The target is a tail fiber assembly protein from the Pseudomonas aeruginosa group.

Target sequence: MGVRLMSQYARIFDGKVAELFETDGDITEMFHPDLIWIEIPSGLNVSIDWTWSADSGFSAPAAPTPQEIKYKALTERSALLIWAGQQIAPLQDAVDLDEATEAELVKLKEWKQYRVSLSRLDQQAGWPADIQWPVAPEVD

Starting antibody Fv, numbered sequentially along each chain: VH: QVQLQQSGTELKKPGASVKISCKATGYTSTPYSIEWIKQRPGHGLEWIGEILPIDGYINYNENFKGKATFTANTSSNTVYMQLSSLTSEDSAVYYCARFDLPDRFTYWGQGTLVTVSA VL: DIVMTQSQKFMSTSVGDRVSVTCKASQNIGNYLAWYQEKPGQSPKTLIYSASTRFSGVPDRFTGSASGTDFTLTITNVQSEDLAEYFCQQNLYLPYTFGGGTKLEIK

Structure prediction before any mutation:
């Protein structure tokens, strides 16, 4: 009893793997002839969104560059810093006017701690690729 | 509560372009990005990219650079995705989704069907 | 790109049963994993975010868990309205990527 030989195929659209299919049959008879099916070499673990060209074969998708990763992290941090400042400002005004309630004092400390944690994200060992984002205080 | 309303179904010919709108309604006080996702039957979900409307910062999936273009109108809480040089492979349902930056969860729009045929 | 693998494309179960939908990330993504439910004729809805946090309004019978790069959505006491396709998504590294989906059928 022999092992049945199956071939793996990738459907290519716009230079990218759009679909995977495994068969021992004739792929050209199974699908519309306008579709581009390319046999995957044995031992190559191709997945969706890999690239393919006749010149270079299958390639894994490009990873984001270190600069792209860092820029995204900085942009998200900046949005969160602005938001934290918007939460802090009225609480700080209440303190400055001697009108803050006990709850407002507690909330002000929580938001200031959150903002400090955001300002120090670049001190995390995983920065900027693997960030432990601080948990924001609840918005009343 | 936050709701995302997308523009309606589009029927297009190859080579045309299409612009899909995504309007946020309801209270949205937290920082967010708008994500765009492509869904073709039998082909799963594909992340197209994102826009942070507050400062216009955009990330495209490399696979969609030149195909998709994002814009925003912050006064109307609306973002747009334009798809250029349409082919039959662009026929799909397109979703916008609001990604909450503080808590990192997603609200989905209802989807927009785009059909490209000769 | 991070590959998210849902090895079971179809699952069949009965009302009242317990079912687990699995998702594996090709590298460490921490807890930056979401589970989405897409019912027939409806758009996706968030069930779980941050790997295990239930989204507002989601019934307690939906639970997310993680062990390393292996993520699980568990549905207990399955109901007929749970007929849907379930997707995982990582949202730590660009481009964000989705699992291929698992269609849950209810007998």
């Amino acid at each position: 009893m022999g092992v049945r030989l199956m071939s793996q195929y990738a459907r290519i659209f716009d230079g990218k793997v759009a679909e995977l299919f495994e068969t021992d049959g004739d792929i050209t008879e199974m699908f519309h002839p306008d579709l581009i099916w390319i046999e995957i070499p044995s031992g190559l673990n191709v997945s969706i969104d890999w690239t393919w060209s006749a010149d270079s074969g299958f390639s894994a998708p490009a990873a984001p560059t270190p600069q792209e990763i860092k820029y995204k992290a900085l942009t998200e941090r900046s949005a969160l810093l602005i938001w934290a400042g918007q939460q802090i400002a009225p609480l700080q005004d209440a303190v400055d006017l001697d009108e803050a309630t006990e709850a407002e004092l507690v909330k002000l400390k929580e938001w200031k701690q959150y903002r400090v944690s955001l300002s120090r994200l670049d001190q995390q060992a995983g920065w900027p690729a693997d960030i432990q984002w601080p948990v924001a205080p609840e918005v009343d | 509560q936050v709701q995302l309303q997308q523009s309606g179904t589009e029927l297009k010919k190859p080579g045309a372009s299409v612009k899909i709108s995504c309007k946020a309604t309801g209270y949205t006080s937290t920082p967010y990005s708008i994500e765009w996702i492509k869904q073709r039957p039998g082909h799963g979900l594909e992340w197209i990219g994102e826009i942070l409307p507050i400062d216009g910062y955009i990330n495209y999936n490399e696979n969609f650079k030149g195909k998709a273009t994002f814009t925003a109108n912050t006064s109307s809480n609306t973002v747009y995705m334009q798809l250029s040089s349409l082919t039959s492979e662009d026929s799909a349902v397109y979703y916008c989704a609001r990604f909450d930056l503080p808590d990192r969860f997603t609200y989905w729009g209802q989807g927009t069907l785009v059909t490209v045929s000769a | 790109d991070i590959v998210m693998t849902q090895s079971q494309k179809f699952m069949s179960t009965s009302v009242g049963d317990r079912v687990s939908v699995t998702c594996k990330a090709s590298q460490n993504i921490g807890n930056y994993l979401a589970w989405y439910q897409e019912k027939p004729g409806q758009s996706p809805k968030t069930l779980i975010y941050s790997a295990s946090t239930r989204f507002s309004g989601v019934p307690d019978r939906f639970t997310g868990s993680a062990s390393g790069t292996d993520f699980t959505l568990t549905i207990t006491n399955v109901q007929s309205e749970d007929l849907a396709e379930y997707f995982c998504q990582q949202n730590l590294y660009l481009p964000y990527t989705f699992g291929g989906g698992t269609k849950l059928e209810i007998k």

All structures and outcomes below are computed predictions, and none has been checked at the bench.

## Round 1

Heavy Pro31Leu with light Leu94Tyr gives lower predicted affinity than the starting design, which remains the reference. Heavy Pro31 rests against Ala79, Leu80 and Trp83 on a target helix, and light Leu94 against target Lys72. Larger side chains may crowd these sites, but the variant cannot be placed reliably enough to tell.

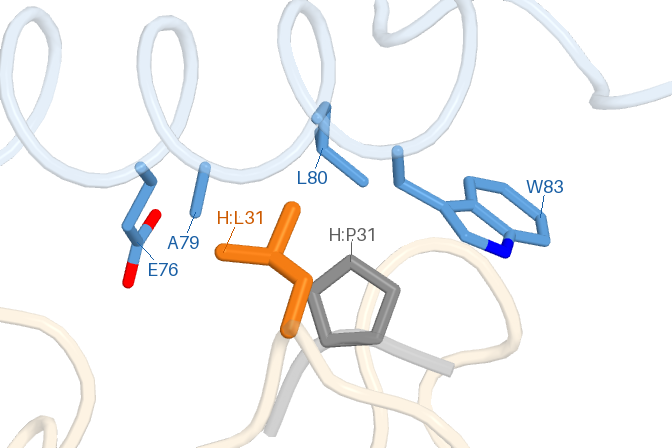
Heavy Pro31Leu overlaid on the reference pose, with the old side chain gray, the new one orange, and target Glu76, Ala79, Leu80 and Trp83 blue. In every panel, a dashed line is a polar contact in that particular model; a bond that most other predictions lack is treated as absent in the text.

## Round 2

The pair heavy Arg104Ile and light Leu92Asn is computed to be unfavorable. Heavy Arg104 forms a salt bridge with target Glu76 and leans on target Trp133, whereas light Leu92 only grazes target Ala129 and Asp130. The new pose is uncertain, but isoleucine cannot keep the salt bridge, a plausible cost.

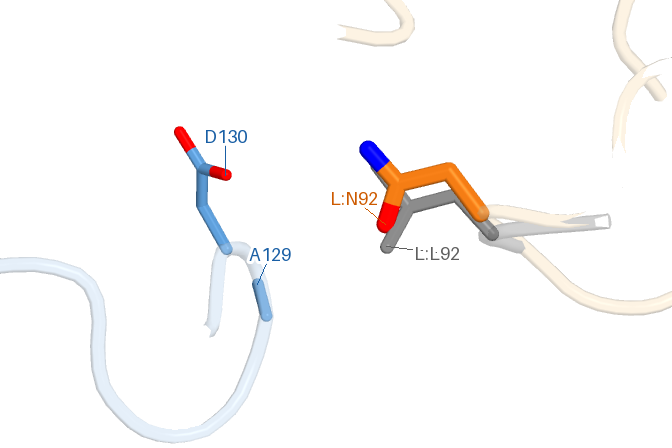
Light Leu92Asn overlaid on the reference pose, beside target Ala129 and Asp130.

## Round 3

Heavy Tyr57Val, Pro102Phe and Arg104Val together underperform in silico. In the reference, heavy Tyr57 covers target Tyr71, Lys72 and Thr75, and heavy Pro102 meets target Leu80 and Trp83. No dependable pose emerges; the loss of an aromatic face and the arginine's charge could both contribute.

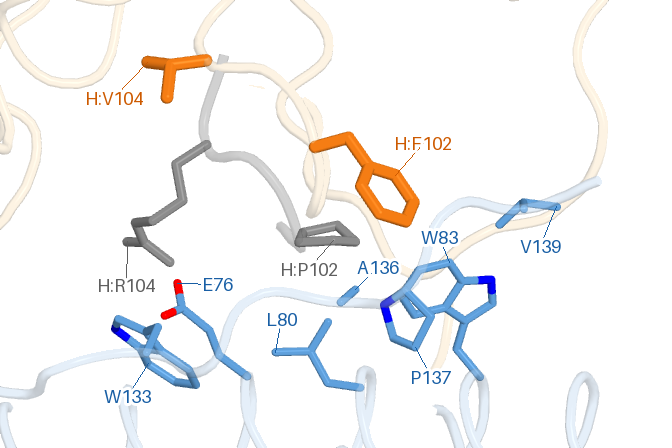
Heavy Pro102Phe and Arg104Val overlaid on the reference pose, near target Glu76, Leu80, Trp83 and Trp133.

## Round 4

For light Tyr93Met and Tyr96Glu, the predicted effect is negative. Light Tyr93 contacts target Ala129, while light Tyr96 lies against target Lys72 and hydrogen-bonds to it. Glutamate could in principle pair with that lysine, but it gives up the ring, and the variant's placement is unresolved.

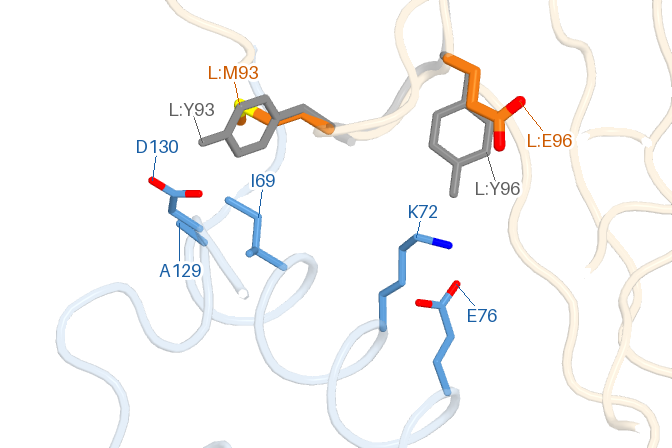
Light Tyr96Glu and Tyr93Met overlaid on the reference pose, near target Lys72, Glu76 and Ala129.

## Round 5

Combining heavy Leu101Met with light Tyr93His and Leu94Phe is predicted to be deleterious. Heavy Leu101 sits against target Glu76 and Leu80, and the two light residues against target Ala129 and Lys72, respectively. Without a trustworthy model of the new complex, the cause stays open.

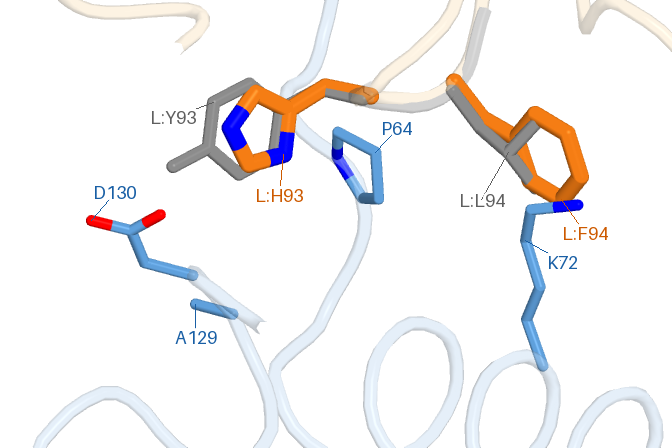
Light Tyr93His and Leu94Phe overlaid on the reference pose, near target Pro64, Lys72 and Ala129.

## Round 6

With heavy Thr30Asn, heavy Asp55Phe and light Tyr32Asp, predicted affinity is much higher, and this variant becomes the reference. In CDR-H2, heavy Asp55 hardly reaches target Thr75, but phenylalanine spreads across target Thr75, Ser78, Ala79 and Ile82. A nonpolar ring probably suits this uncharged helix face better than a carboxylate, although its effect is not isolated.

Heavy Asn30 keeps the threonine's contact with target Trp83, to which heavy Ser29 gains a hydrogen bond. Light Asp32 gives up the tyrosine's hydrogen bond to the target Ile131 backbone, and both it and heavy Arg104 let go of target Trp133, suggesting that this patch is dispensable.

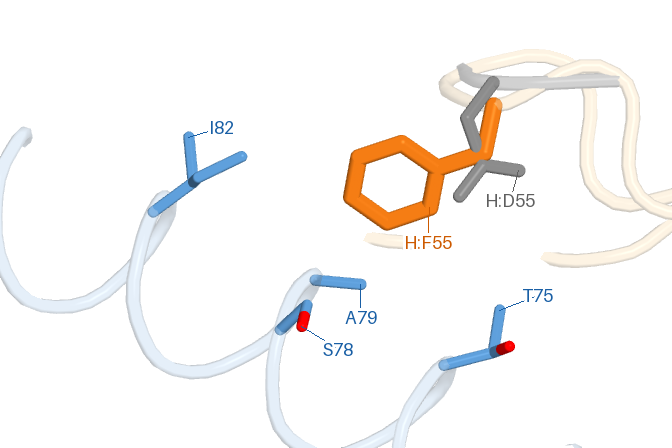
Heavy Asp55Phe with target Thr75, Ser78, Ala79 and Ile82.

## Round 7

Heavy Pro31Ile plus light Tyr93Met and Leu94Tyr is computed to be strongly unfavorable. As in round 1, the mutations replace the proline against target Ala79, Leu80 and Trp83 and the leucine against target Lys72. They also remove light Tyr93, which now hydrogen-bonds to the target Ala129 backbone. No reliable pose separates these possible costs.

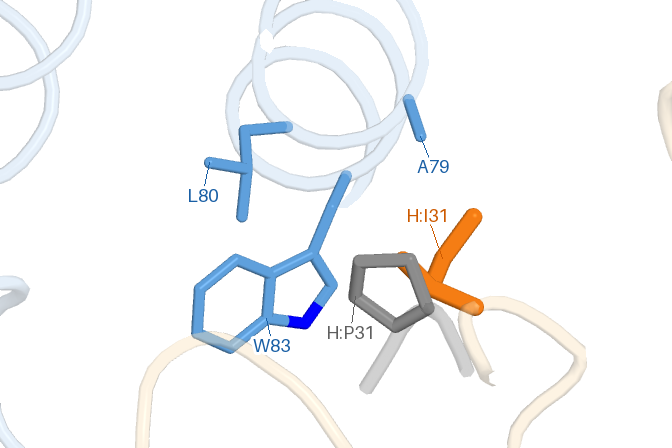
Heavy Pro31Ile overlaid on the reference pose, beside target Ala79, Leu80 and Trp83.

## Round 8

A variant carrying heavy Ser29Gly, heavy Arg104Lys and light Leu94Tyr underperforms the reference in silico. Heavy Lys104 preserves the salt bridge to target Glu76, and light Tyr94 reaches target Tyr71 as well as Lys72, but heavy Gly29 retains only the backbone hydrogen bond to target Trp83.

The binder also shifts. Hydrogen bonds form to target Tyr71 and Lys72, while heavy Glu50 loses its salt bridge to that lysine and heavy Phe55 leaves target Thr75. The losses apparently outweigh the gains.

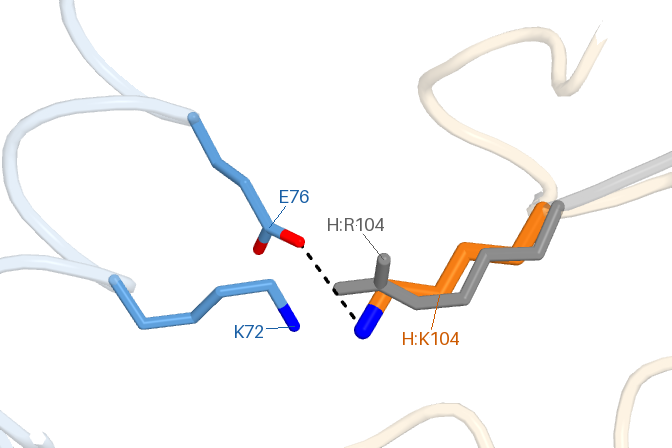
Heavy Arg104Lys with target Lys72 and Glu76.

## Round 9

Heavy Ile34Met, Leu52Trp and Leu101Ile are jointly predicted to be beneficial and are carried into the reference. Where heavy Leu52 just brushes target Thr75 and Glu76, tryptophan presses against both and extends to target Ala79. Heavy Ile101 keeps contact with target Glu76 and adds Leu80, while heavy position 34 has no lasting contact before or after.

Fuller coverage of the helix may explain the gain, along with new light-chain contacts to target Pro64 and a hydrogen bond from the light Leu92 backbone to target Lys72. It comes despite the loss of the heavy Glu50 salt bridge and some packing by heavy Tyr57.

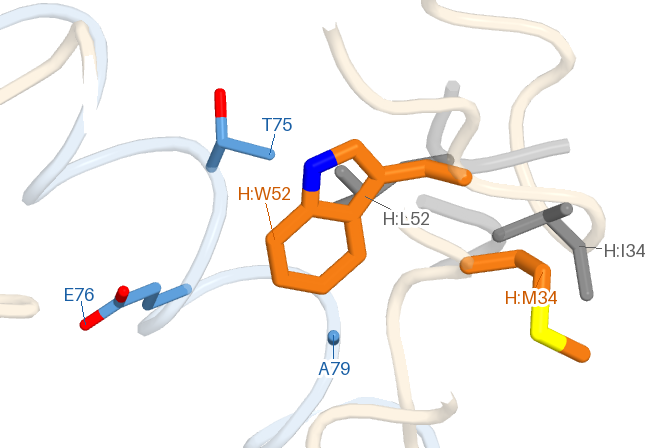
Heavy Leu52Trp and Ile34Met with target Thr75, Glu76 and Ala79.

## Round 10

The predicted effect of heavy Tyr57Phe with heavy Asp100Asn is positive, and the reference takes on both. Heavy Tyr57 rests on target Thr75, whereas phenylalanine only skims target Tyr71 and Thr75. Neither residue at heavy position 100 steadily touches the target. Heavy Pro31 picks up target Leu80, but the contacts do not clearly explain the improvement; removing a charge from CDR-H3 might act indirectly.

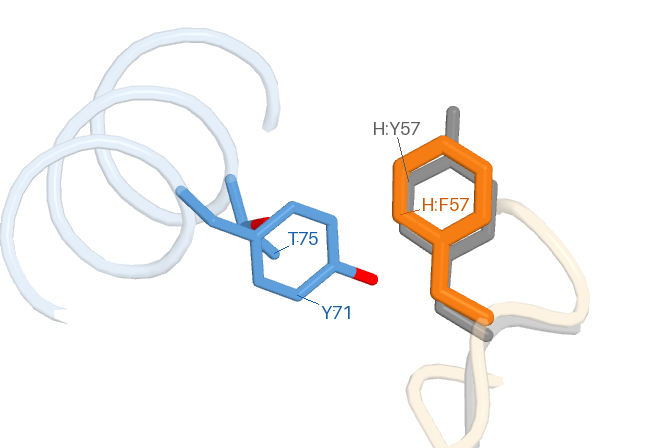
Heavy Tyr57Phe with target Tyr71 and Thr75.

## Round 11

After heavy Ser29Val, Asn30Trp and Asn59Tyr, predicted affinity is far lower. Heavy Ser29 hydrogen-bonds to target Trp83 through both backbone and side chain, and valine lacks the hydroxyl. Heavy Asn30 and Asn59 make only glancing contact with target Trp83 and Tyr71, respectively. Large rings may not fit there, though the variant's pose is too uncertain to show it.

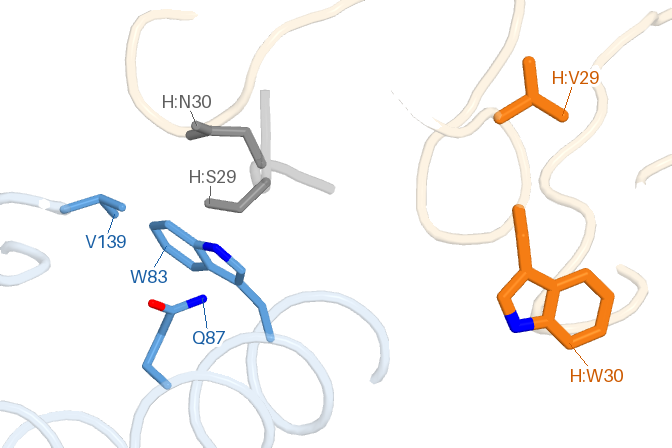
Heavy Ser29Val and Asn30Trp overlaid on the reference pose, near target Trp83, Gln87 and Val139.

## Round 12

Heavy Phe57Trp with light Gln27Glu and Tyr96Arg is predicted to be strongly deleterious. Light Arg96 trades the tyrosine's hydrogen bond and packing with target Lys72 for a positive charge beside it, a likely source of repulsion. Heavy Trp57 gains target Thr75, Ser78 and Ala79, but heavy Ile54 loses target Ile82 and heavy Phe55 loses target Ser78, perhaps through crowding. Light position 27 stays at the fringe, near target Ala63.

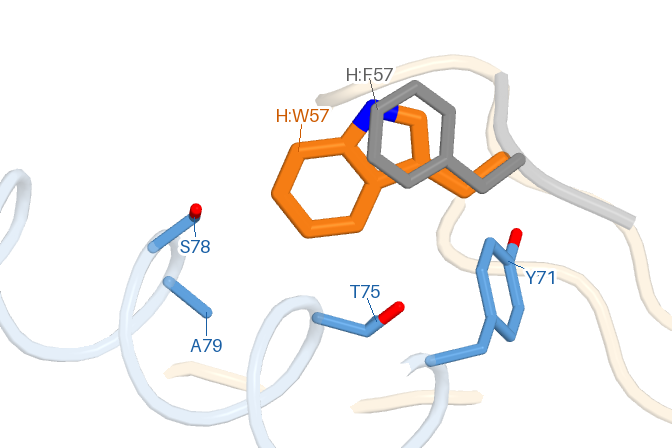
Heavy Phe57Trp with target Tyr71, Thr75, Ser78 and Ala79.

## Round 13

Heavy Pro31Asp, Phe55His and Ile101Leu have a large negative predicted effect. Between them, the original residues cover much of the target helix from Glu76 to Trp83. Aspartate and histidine would bring polarity to its largely nonpolar patch, a possible penalty, but the new contacts cannot be modelled with confidence.

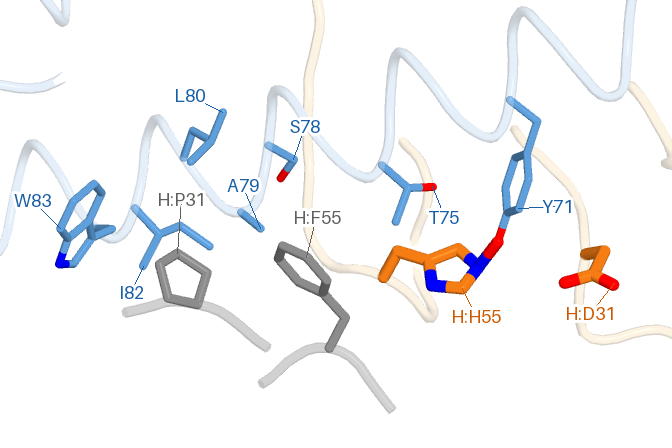
Heavy Phe55His and Pro31Asp with target Ser78, Ala79, Leu80, Ile82 and Trp83.

## Round 14

The set of heavy Asn30Ser, heavy Ile54Leu and light Leu92Ile is computed to be unfavorable. Heavy Ser30 engages target Trp83 more fully, heavy Leu54 still meets target Ile82, and light Ile92 keeps the backbone hydrogen bond to target Lys72. These contacts do not account for the decline.

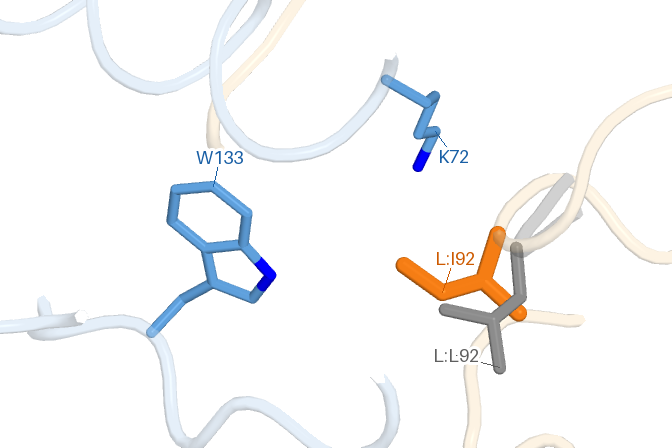
Light Leu92Ile with target Lys72 and Trp133.

## Round 15

With heavy Pro31Lys, Ile54Met and Arg104Asn, the design underperforms in silico by a wide margin. It adopts a different pose: heavy positions 31 and 54 leave target Ala79, Leu80, Ile82 and Trp83 for the vicinity of target Tyr71. Heavy Asn104 hydrogen-bonds to target Glu68, and the salt bridge to target Glu76 is gone. Changing several anchors at once probably undermines the original arrangement.

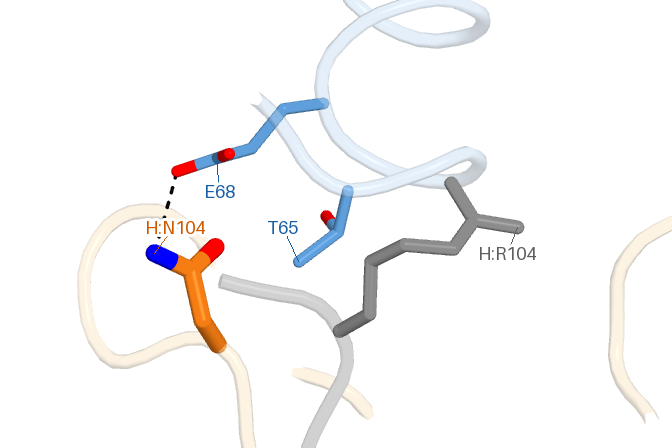
Heavy Arg104Asn near target Thr65 and Glu68, with the reference binder overlaid on the new pose.

## Round 16

Heavy Trp52Leu and Phe57Tyr, both reversions, combine with light Tyr96Phe to give much lower predicted affinity. Heavy Leu52 scarcely reaches target Thr75 and loses the tryptophan's hold on target Glu76 and Ala79, although heavy Tyr57 settles back on target Thr75. Light Phe96 still lies against target Lys72 but cannot hydrogen-bond to it, and the bond from the light Leu92 backbone also disappears. Thinner packing and lost hydrogen bonds may both matter.

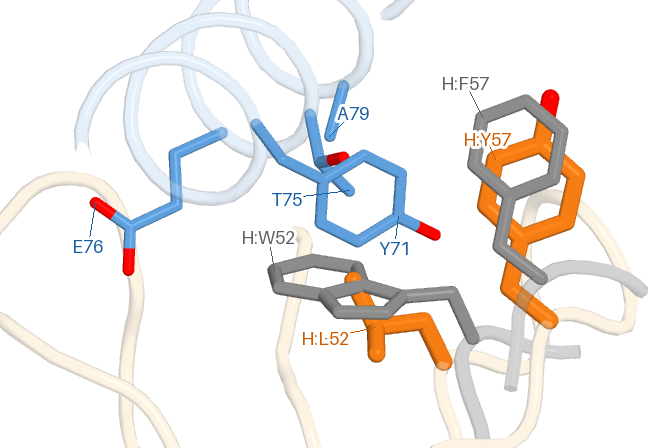
Heavy Trp52Leu and Phe57Tyr with target Tyr71, Thr75, Glu76 and Ala79.

## What the predictions favor

The best design is the reference from round 10, with a confidently modelled interface and far higher predicted affinity than the start. It carries heavy Thr30Asn, Ile34Met, Leu52Trp, Asp55Phe, Tyr57Phe, Asp100Asn and Leu101Ile, plus light Tyr32Asp.

Final sequence: VH: QVQLQQSGTELKKPGASVKISCKATGYTSNPYSMEWIKQRPGHGLEWIGEIWPIFGFINYNENFKGKATFTANTSSNTVYMQLSSLTSEDSAVYYCARFNIPDRFTYWGQGTLVTVSA VL: DIVMTQSQKFMSTSVGDRVSVTCKASQNIGNDLAWYQEKPGQSPKTLIYSASTRFSGVPDRFTGSASGTDFTLTITNVQSEDLAEYFCQQNLYLPYTFGGGTKLEIK

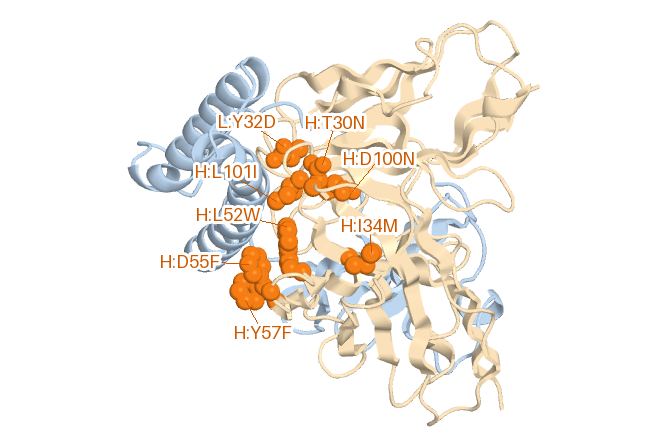
The final complex, with the target pale blue, the binder pale orange and side chains that differ from the start as orange spheres.

The predictions favor broad, mostly nonpolar coverage of the target helix from Thr75 to Trp83. That means aromatic rings at heavy Trp52 and Phe55, aliphatic packing from heavy Ile54 and Ile101, and compact prolines at heavy positions 31 and 102. Specific polar partners complete the fit: heavy Ser29 for target Trp83, heavy Arg104 for target Glu76, and the light Tyr96 hydroxyl and light Leu92 backbone for target Lys72.

Because mutations always come in groups, each positional preference is an inference. Still, every variant that replaces heavy Pro31, heavy Arg104, light Tyr93 or light Tyr96, or puts a ring in place of light Leu94, underperforms in silico. The predictions also argue against charged residues facing target Ala79, Leu80 and Trp83, an added positive charge beside target Lys72, and extra bulk that gains contacts at its neighbors' expense.